Q: The target is NudE, an ADP compounds hydrolase from Stenotrophomonas: MSRLNTILRLPVIHRADATELGPYCLEQVHLEFANGERRLYERLHTRSPGSVIIAAMPDPHTVLLIREYAVGTHRYELGLPKGRMDPGESILEAANRELKEEVGMGAKVMRYLRPLTLAPTYMSNAIHLVLAEDLYPERLPGDEPEELEVVPWQLDRLHELALREDCSEACSIASLFIVREVMRERGG

The starting design is a minibinder of 67 residues: NQRRKDEVLEALGLKAVLLRFEQGGNVTPAAADELLAYARREMRANGFTEAEVEEQVAALREFLFRQ

Co-folded model of the target and the binder:
């Protein structure tokens, strides 16, 4: 008895012409799709490890948000702490460091949940969602021009948060709902 | 610091990719000059040396006009 498999075939990358821009590459990617169509796509590519976004929970019902000025929207945006990984850091090391820098807390328990993308049409970067628990006070100096306000929020009130005008970052919102579902599965 | 410099380069790289997309791969000299002038200002404001600025501006220019 034969098995018929549906095979999802990615386009073949025949060549990527790259111009280096620091740790990034501005790439022209020469593609051939499974149907024989050829396209030239352009992207900002990186081999760097990416970024982390941290859901720090002081208890099973509460997550810590930060309020930080975002020049793109010219607003103070309410969202999760996040930041770039340094070379050589693991995901969990970067998450704990960023939490200490932005929130002034470390965590004794951390769990990597999954990667997310920001703009996969144009950029290859990823942001890694980390759940942080068993928090303890520890502050590292950060880059921010002003101290960030830490805002505790109830996971059961995420629907209110997601409709606020000052909470608009899709990655923070998606991460929060992922974490709420993770916590609900623990509690039954 | 290096993370801030990397953020600047990411933003500039994305602007370059989007400019080529918007102009169908035929970026006008005027649009390129505007982006490159902005890039110089942003890099200088964020601690890049003049050698670093010239290197990165050259990379952006090469990409913007690549056939």
């Amino acid at each position: 008895m034969s098995r018929l498999n549906t095979i999802l075939r990615l386009p073949v990358i025949h060549r990527a012409d790259a111009t280096e821009l620091g740790p990034y590459c501005l790439e022209q990617v020469h593609l051939e799709f499974a149907n024989g169509e050829r396209r030239l796509y352009e992207r900002l590519h990186t081999r760097s490890p990416g970024s982390v976004i941290i859901a720090a929970m002081p208890d099973p019902h509460t997550v810590l948000l930060i309020r930080e000025y975002a020049v793109g929207t010219h607003r103070y945006e309410l969202g999760l702490p996040k930041g770039r990984m340094d070379p050589g850091e693991s995901i969990l090391e970067a998450a704990n460091r960023e939490l200490k820098e932005e929130v002034g807390m470390g965590a004794k328990v951390m769990r990597y949940l999954r990667p997310l993308t920001l703009a996969p049409t144009y950029m290859s970067n990823a942001i890694h969602l980390v759940l942080a628990e068993d928090l303890y006070p520890e502050r590292l100096p950060g880059d921010e021009p002003e101290e960030l306000e830490v805002v505790p929020w109830q996971l059961d009130r995420l629907h209110e948060l997601a409709l606020r005008e000052d909470c608009s970052e899709a990655c923070s919102i998606a991460s929060l709902f992922i974490v709420r579902e993770v916590m609900r599965e623990r509690g039954g | 610091n290096q993370r801030r410099k990397d953020e600047v380069l990411e933003a500039l790289g994305l602007k370059a990719v989007l400019l080529r997309f918007e102009q169908g791969g035929n970026v006008t000299p005027a649009a390129a000059d505007e982006l490159l002038a902005y890039a110089r200002r942003e890099m200088r404001a964020n601690g890049f040396t003049e050698a670093e600025v010239e290197e990165q501006v050259a990379a952006l220019r090469e990409f913007l006009f690549r056939q």

Where does it sit on the target?

A: It covers strands carrying the target's L21, Y24, L26, E42 and R84, along with a loop carrying Y122, M123 and N125. The binder's first helix supplies most of the contacts, while its third lies against the target's L21 and L26. All structures and binding outcomes here are computed rather than measured.

Q: Does predicted binding get worse or better with the binder mutation L9->I?

A: Worse, most likely, so L9 stays. In the first helix, either side chain rests against the target's L21 and Y24, but the binder's D6 loses its backbone hydrogen bond to Y24. Isoleucine branches closer to the backbone and may shift how the helix sits.

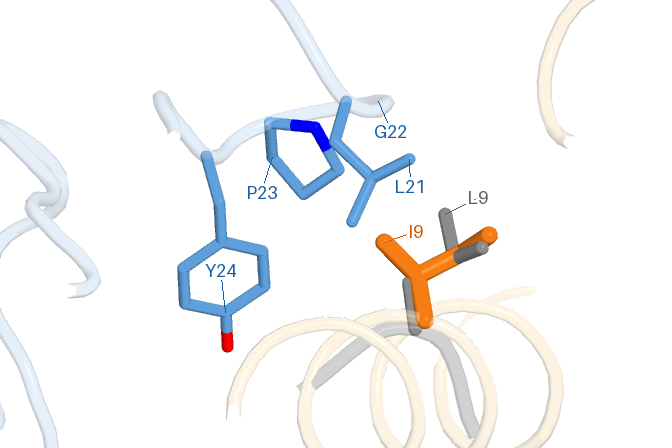
L9->I beside the target's L21, G22, P23 and Y24, with the old side chain gray, the new one orange and target residues blue. The close-ups each come from a single predicted structure, whose polar contacts are dashed; some don't hold up in repeat predictions, and the text doesn't count them.

Q: Relative to the starting design, would F21->R be expected to raise or lower binding?

A: Raise it, most likely, and R21 is carried forward. The phenylalanine in the first helix only grazes the target's Y122, whereas arginine lies against it. A long, flexible side chain with a flat, charged tip may suit that aromatic ring better.

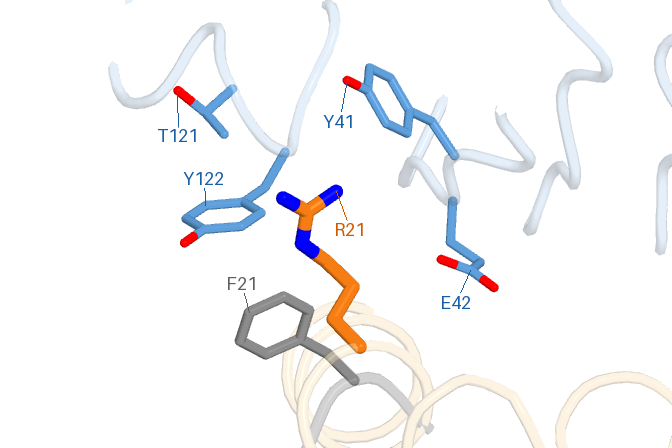
F21->R with the target's Y41, E42, T121 and Y122.

Q: Suppose I claim that F63->Y improves on the best design so far. Agree or disagree?

A: Agree, it is predicted to bind better, and Y63 is kept. This third-helix ring still rests on the target's L26, and it now forms a hydrogen bond with the target's E42, which phenylalanine could only touch. That plausibly outweighs a hydrogen bond lost between the binder's R66 and the target's Q28.

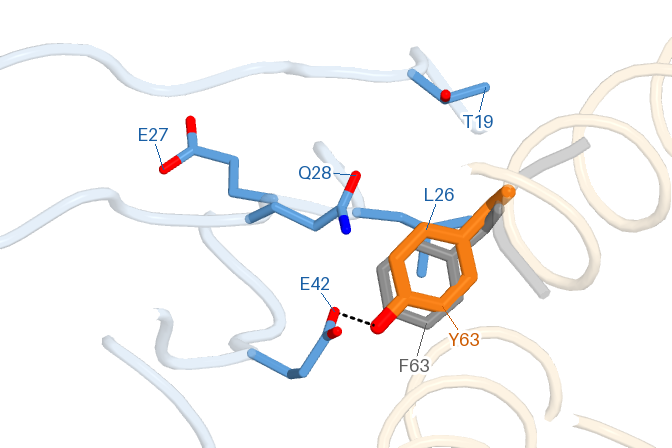
F63->Y among the target's T19, L26, Q28 and E42.

Q: Does L14->A/V57->A/F65->Y leave binding unchanged?

A: No, predicted binding drops sharply, and the variant has no reliable pose. L14, in the first helix, contacts the target's M123 before the change, while V57 and F65 in the third helix make no lasting target contact. Shrinking two hydrophobic side chains might loosen the interface or the binder's fold, but no single mutation can be blamed.

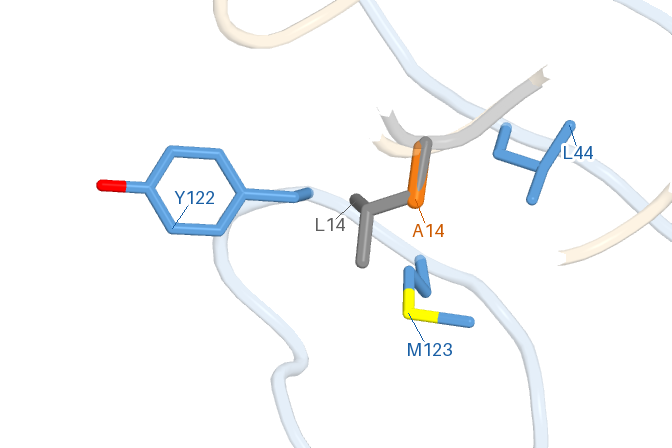
L14->A near the target's L44, Y122 and M123, with the variant laid onto the earlier design's pose.

Q: Is binding expected to get worse or better with A31->S?

A: Much worse, most likely, with no convincing placement on the target. A31 lies in the binder's second helix and has no steady partner on the target, so the contacts do not explain this.

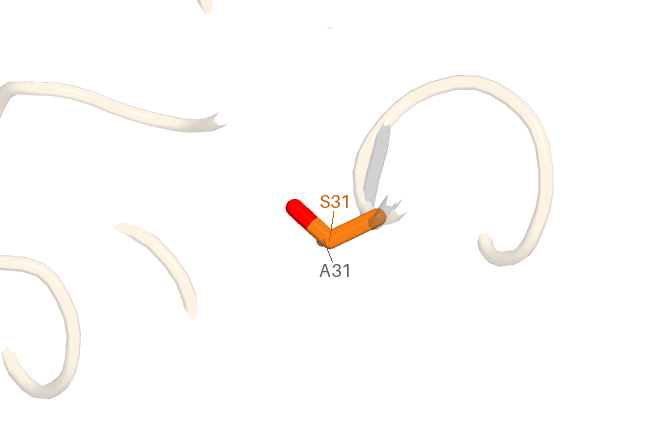
A31->S overlaid on the earlier pose, with no target residue near enough to draw.

Q: Against the best design so far, would L14->A/A31->S/F65->Y raise or lower predicted binding?

A: Raise it, most likely, and all three join R21 and Y63. Where leucine presses on the target's M123, A14 only brushes L44, Y122 and M123, and the binder's V17 gains contact with Y122. The binder's S31 and Y65 make no steady target contact. The smaller residue at 14 may let the helix settle differently, but each of these mutations also appears in a much poorer variant, so the benefit seems to depend on the combination.

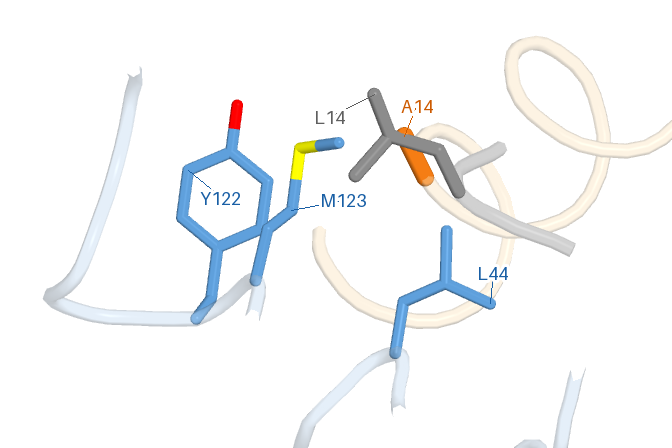
L14->A beside the target's L44, Y122 and M123.

Q: My claim is that E7->D makes a better binder than the best design so far. Do you agree?

A: I disagree; predicted binding is about equal, and E7 stays. The first-helix glutamate leans on the target's R84, while aspartate forms a salt bridge with it. The binder's E10 also gains a hydrogen bond to the target's Y24, yet these added polar contacts bring no clear advantage.

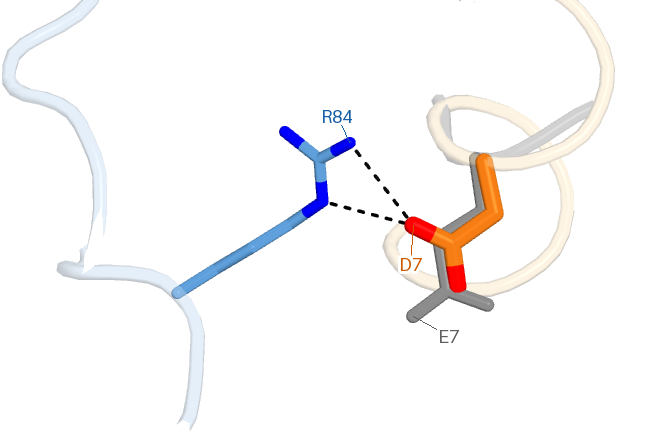
E7->D next to the target's R84.

Q: Is binding unchanged by R3->L/L9->V/L18->E?

A: No, it is expected to go down. All three lie in the first helix. Leucine at 3 touches the target's R84 and removes a like charge near R97, but gives up salt bridges to D86 and D143. V9 still meets the target's L21 and Y24, and E18 adds a hydrogen bond to its contact with the target's Y122. Although the binder's N1 and R4 gain contacts, its E7 and E10 lose their hold on R84. The lost charge pairs may be the cost, though no mutation is isolated.

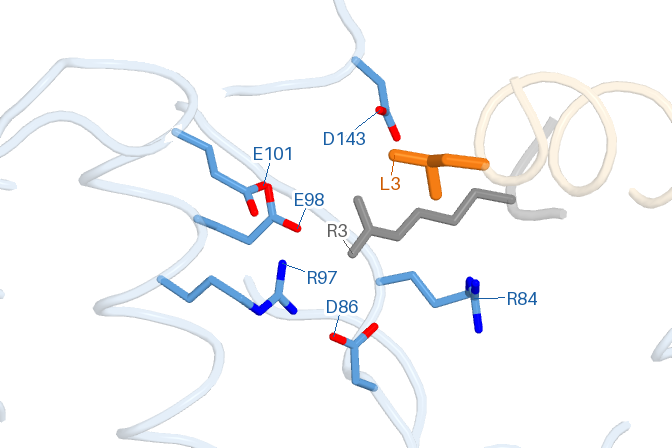
R3->L among the target's R84, D86, R97, E101 and D143.

Q: Does A14->R make modelled binding worse or better?

A: Far worse, most likely, and no dependable pose emerges. The binder's A14 sits just within reach of the target's L44, Y122 and M123. Leucine fits there in earlier designs, so arginine's charge and extra length probably clash with this largely hydrophobic patch.

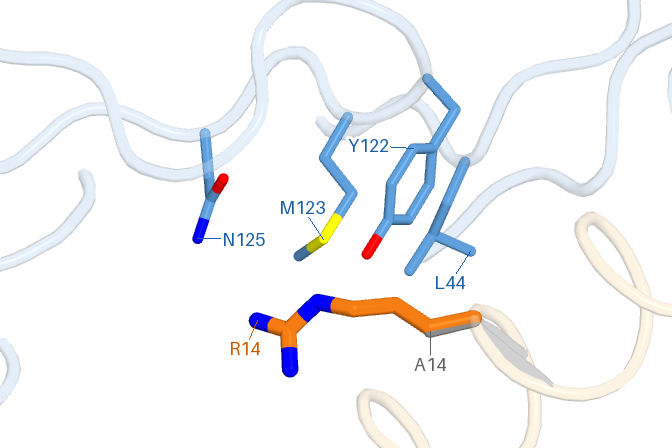
A14->R overlaid on the earlier pose, near the target's L44, Y122, M123 and N125.

Q: Would you expect E10->Q/V17->I/R21->Y to raise or lower binding relative to the best design so far?

A: Lower it greatly, most likely, leaving the pose uncertain. Before the change, E10 forms a salt bridge with the target's R84 and a hydrogen bond with N125, while touching Y24 and M123. V17 nestles against the target's E42, R43, L44 and Y122, and R21 against E42 and Y122. Removing two charges and adding bulk at 17 could each disturb this face of the first helix.

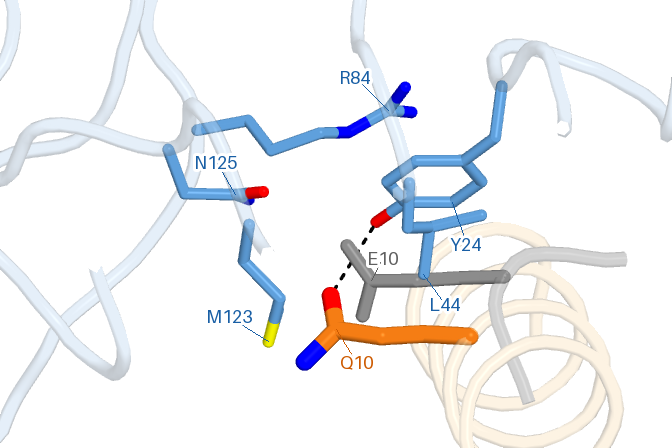
E10->Q with the target's Y24, L44, R84, M123 and N125.

Q: Claim: L9->F/E10->D/R66->Q beats the best design so far. Agree or disagree?

A: Disagree; it is predicted to bind far worse and cannot be placed reliably. Phenylalanine may crowd the target's L21 and Y24, where L9 fits, and aspartate may fall short of the target's R84 and N125. R66, in the binder's tail, hydrogen-bonds to the target's T19 and D17 backbone, which glutamine might not manage. These effects cannot be separated.

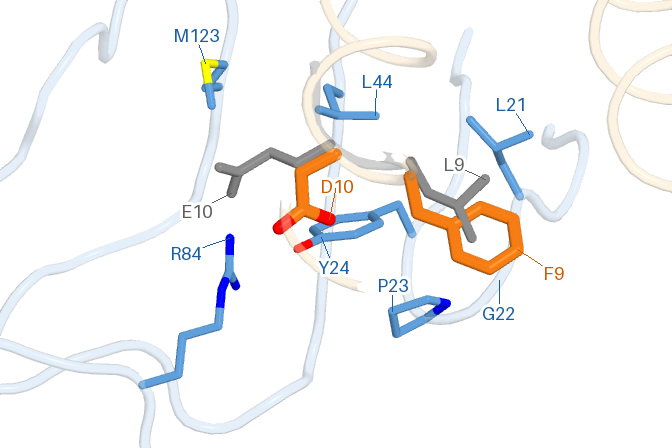
L9->F/E10->D overlaid on the earlier pose, near the target's L21, Y24, R84 and M123.

Q: Does A14->G/A59->M/L60->V leave binding where it is?

A: No, computed binding falls steeply, with no trustworthy pose. In the third helix, A59 skims the target's T19, E20, L21 and L26, and L60 rests on L21. Methionine may be too large and valine too short, while glycine at 14 could loosen the first helix. Any of them might be responsible.

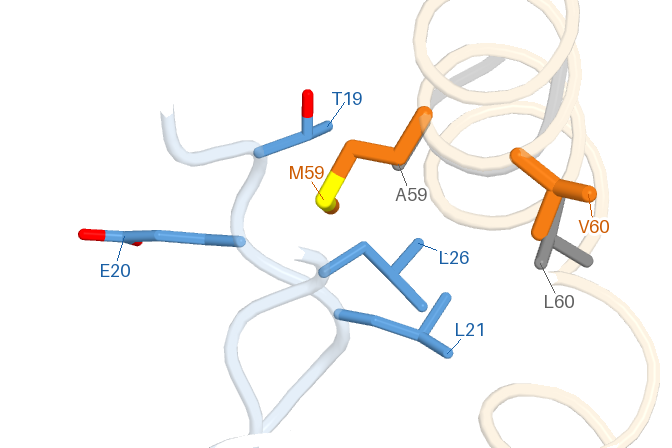
A59->M/L60->V overlaid on the earlier pose, beside the target's T19, E20, L21 and L26.

Q: With G13->R, does predicted binding get worse or better?

A: Much worse, most likely, and the binder finds no clear position. Its G13 faces the target's L21, L26 and L44 with only faint contact. Having no side chain there probably lets the first helix approach these leucines, leaving little room for a large, charged residue.

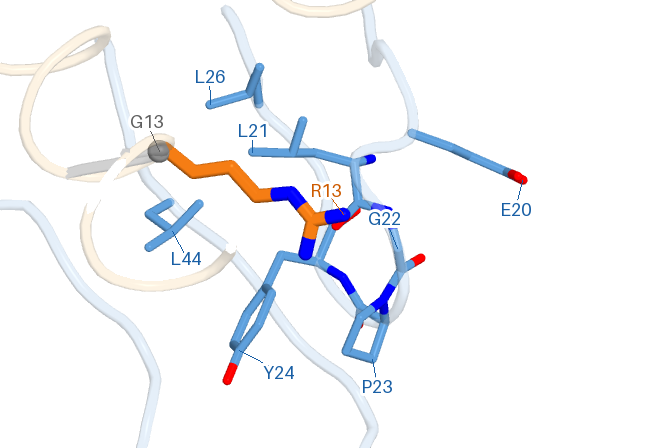
G13->R overlaid on the earlier pose, among the target's L21, Y24, L26 and L44.

Q: Compared with the best design so far, should N1->D/Q56->D/Y63->F raise or lower binding?

A: Lower it by a lot, the predictions say, with no settled pose. The binder's terminal N1 hydrogen-bonds to the target's D143, which aspartate could repel. Q56, in the third helix, touches the target's L21 and hydrogen-bonds to the G22 backbone, perhaps beyond aspartate's reach. Y63->F removes the hydroxyl that bonds to the target's E42, undoing an earlier gain, though its share of this loss is unknown.

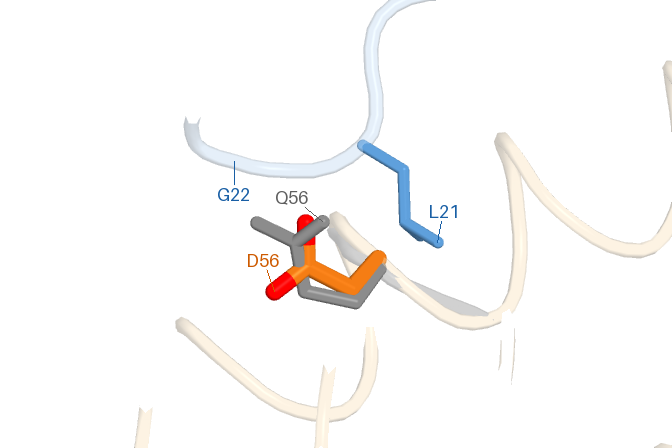
Q56->D overlaid on the earlier pose, next to the target's L21 and G22.

Q: Say I claim that E10->R/Q56->H/Y63->K binds better than the best design so far. Do you agree?

A: I disagree; modelled binding is far worse, and the pose is unresolved. Arginine at 10 would put a positive charge by the target's R84, replacing a salt bridge. Histidine may miss the target's G22 backbone, and lysine lacks the ring that covers the target's L26. The charge reversal is a plausible cause, but it is not tested alone.

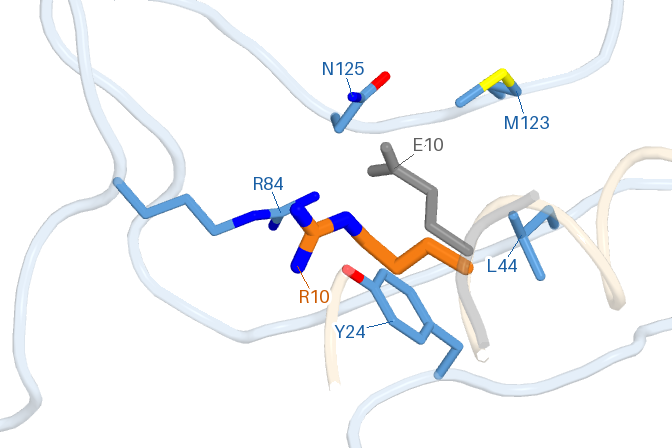
E10->R overlaid on the earlier pose, near the target's Y24, R84, M123 and N125.

Q: Does L60->R leave binding unchanged?

A: No, predicted binding goes down a long way. Arginine still touches the target's L21, as leucine does, but the binder's L9 loses contact with that residue and its Q56 loses the hydrogen bond to the target's G22 backbone. The longer, charged side chain seems to disrupt the cluster around L21.

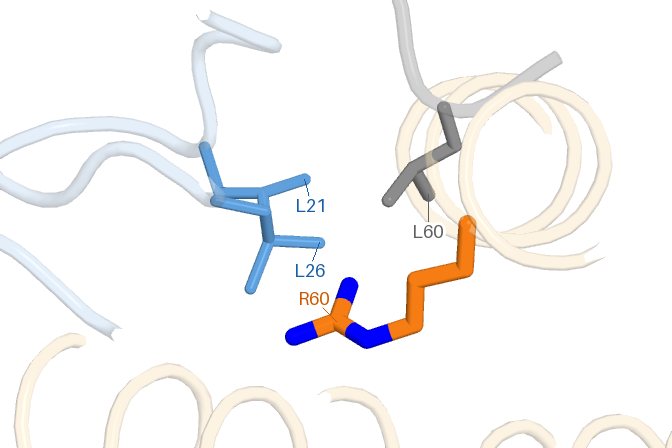
L60->R beside the target's L21 and L26.

Q: Which design comes out best overall?

A: The one carrying L14->A/F21->R/A31->S/F63->Y/F65->Y. It is predicted to bind far better than the start, with a confidently modelled interface. Its sequence is: NQRRKDEVLEALGAKAVLLRREQGGNVTPASADELLAYARREMRANGFTEAEVEEQVAALREYLYRQ

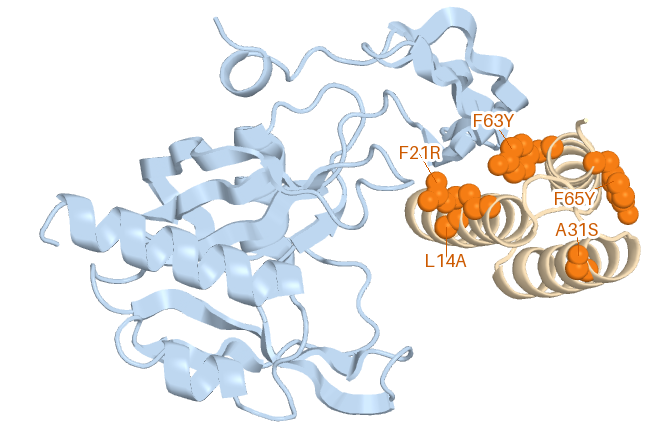
The final complex, with the target pale blue, the binder pale orange and side chains that differ from the start as orange spheres.

Q: What does this target want from a binder?

A: The predictions favor a close hydrophobic fit, with leucines at binder positions 9 and 60 around the target's L21 and valine at 17 against its L44 and Y122. They favor glycine at 13 and alanine at 14, the latter in company with the binder's S31 and Y65. The clearest single gains are arginine at 21, lying on the target's Y122, and tyrosine at 63, covering its L26 and bonding to E42.

Around that center, the favored design pairs binder E10 with target R84, binder R3 with target D86 and D143, and binder R20 with target E42, while its Q56 and R66 bond to the target's backbone. None of these is changed alone, so their individual importance is inferred. The predictions argue against arginine at 13, 14 or 60, isoleucine at 9, and combinations that replace E10 or strip away the surrounding polar contacts.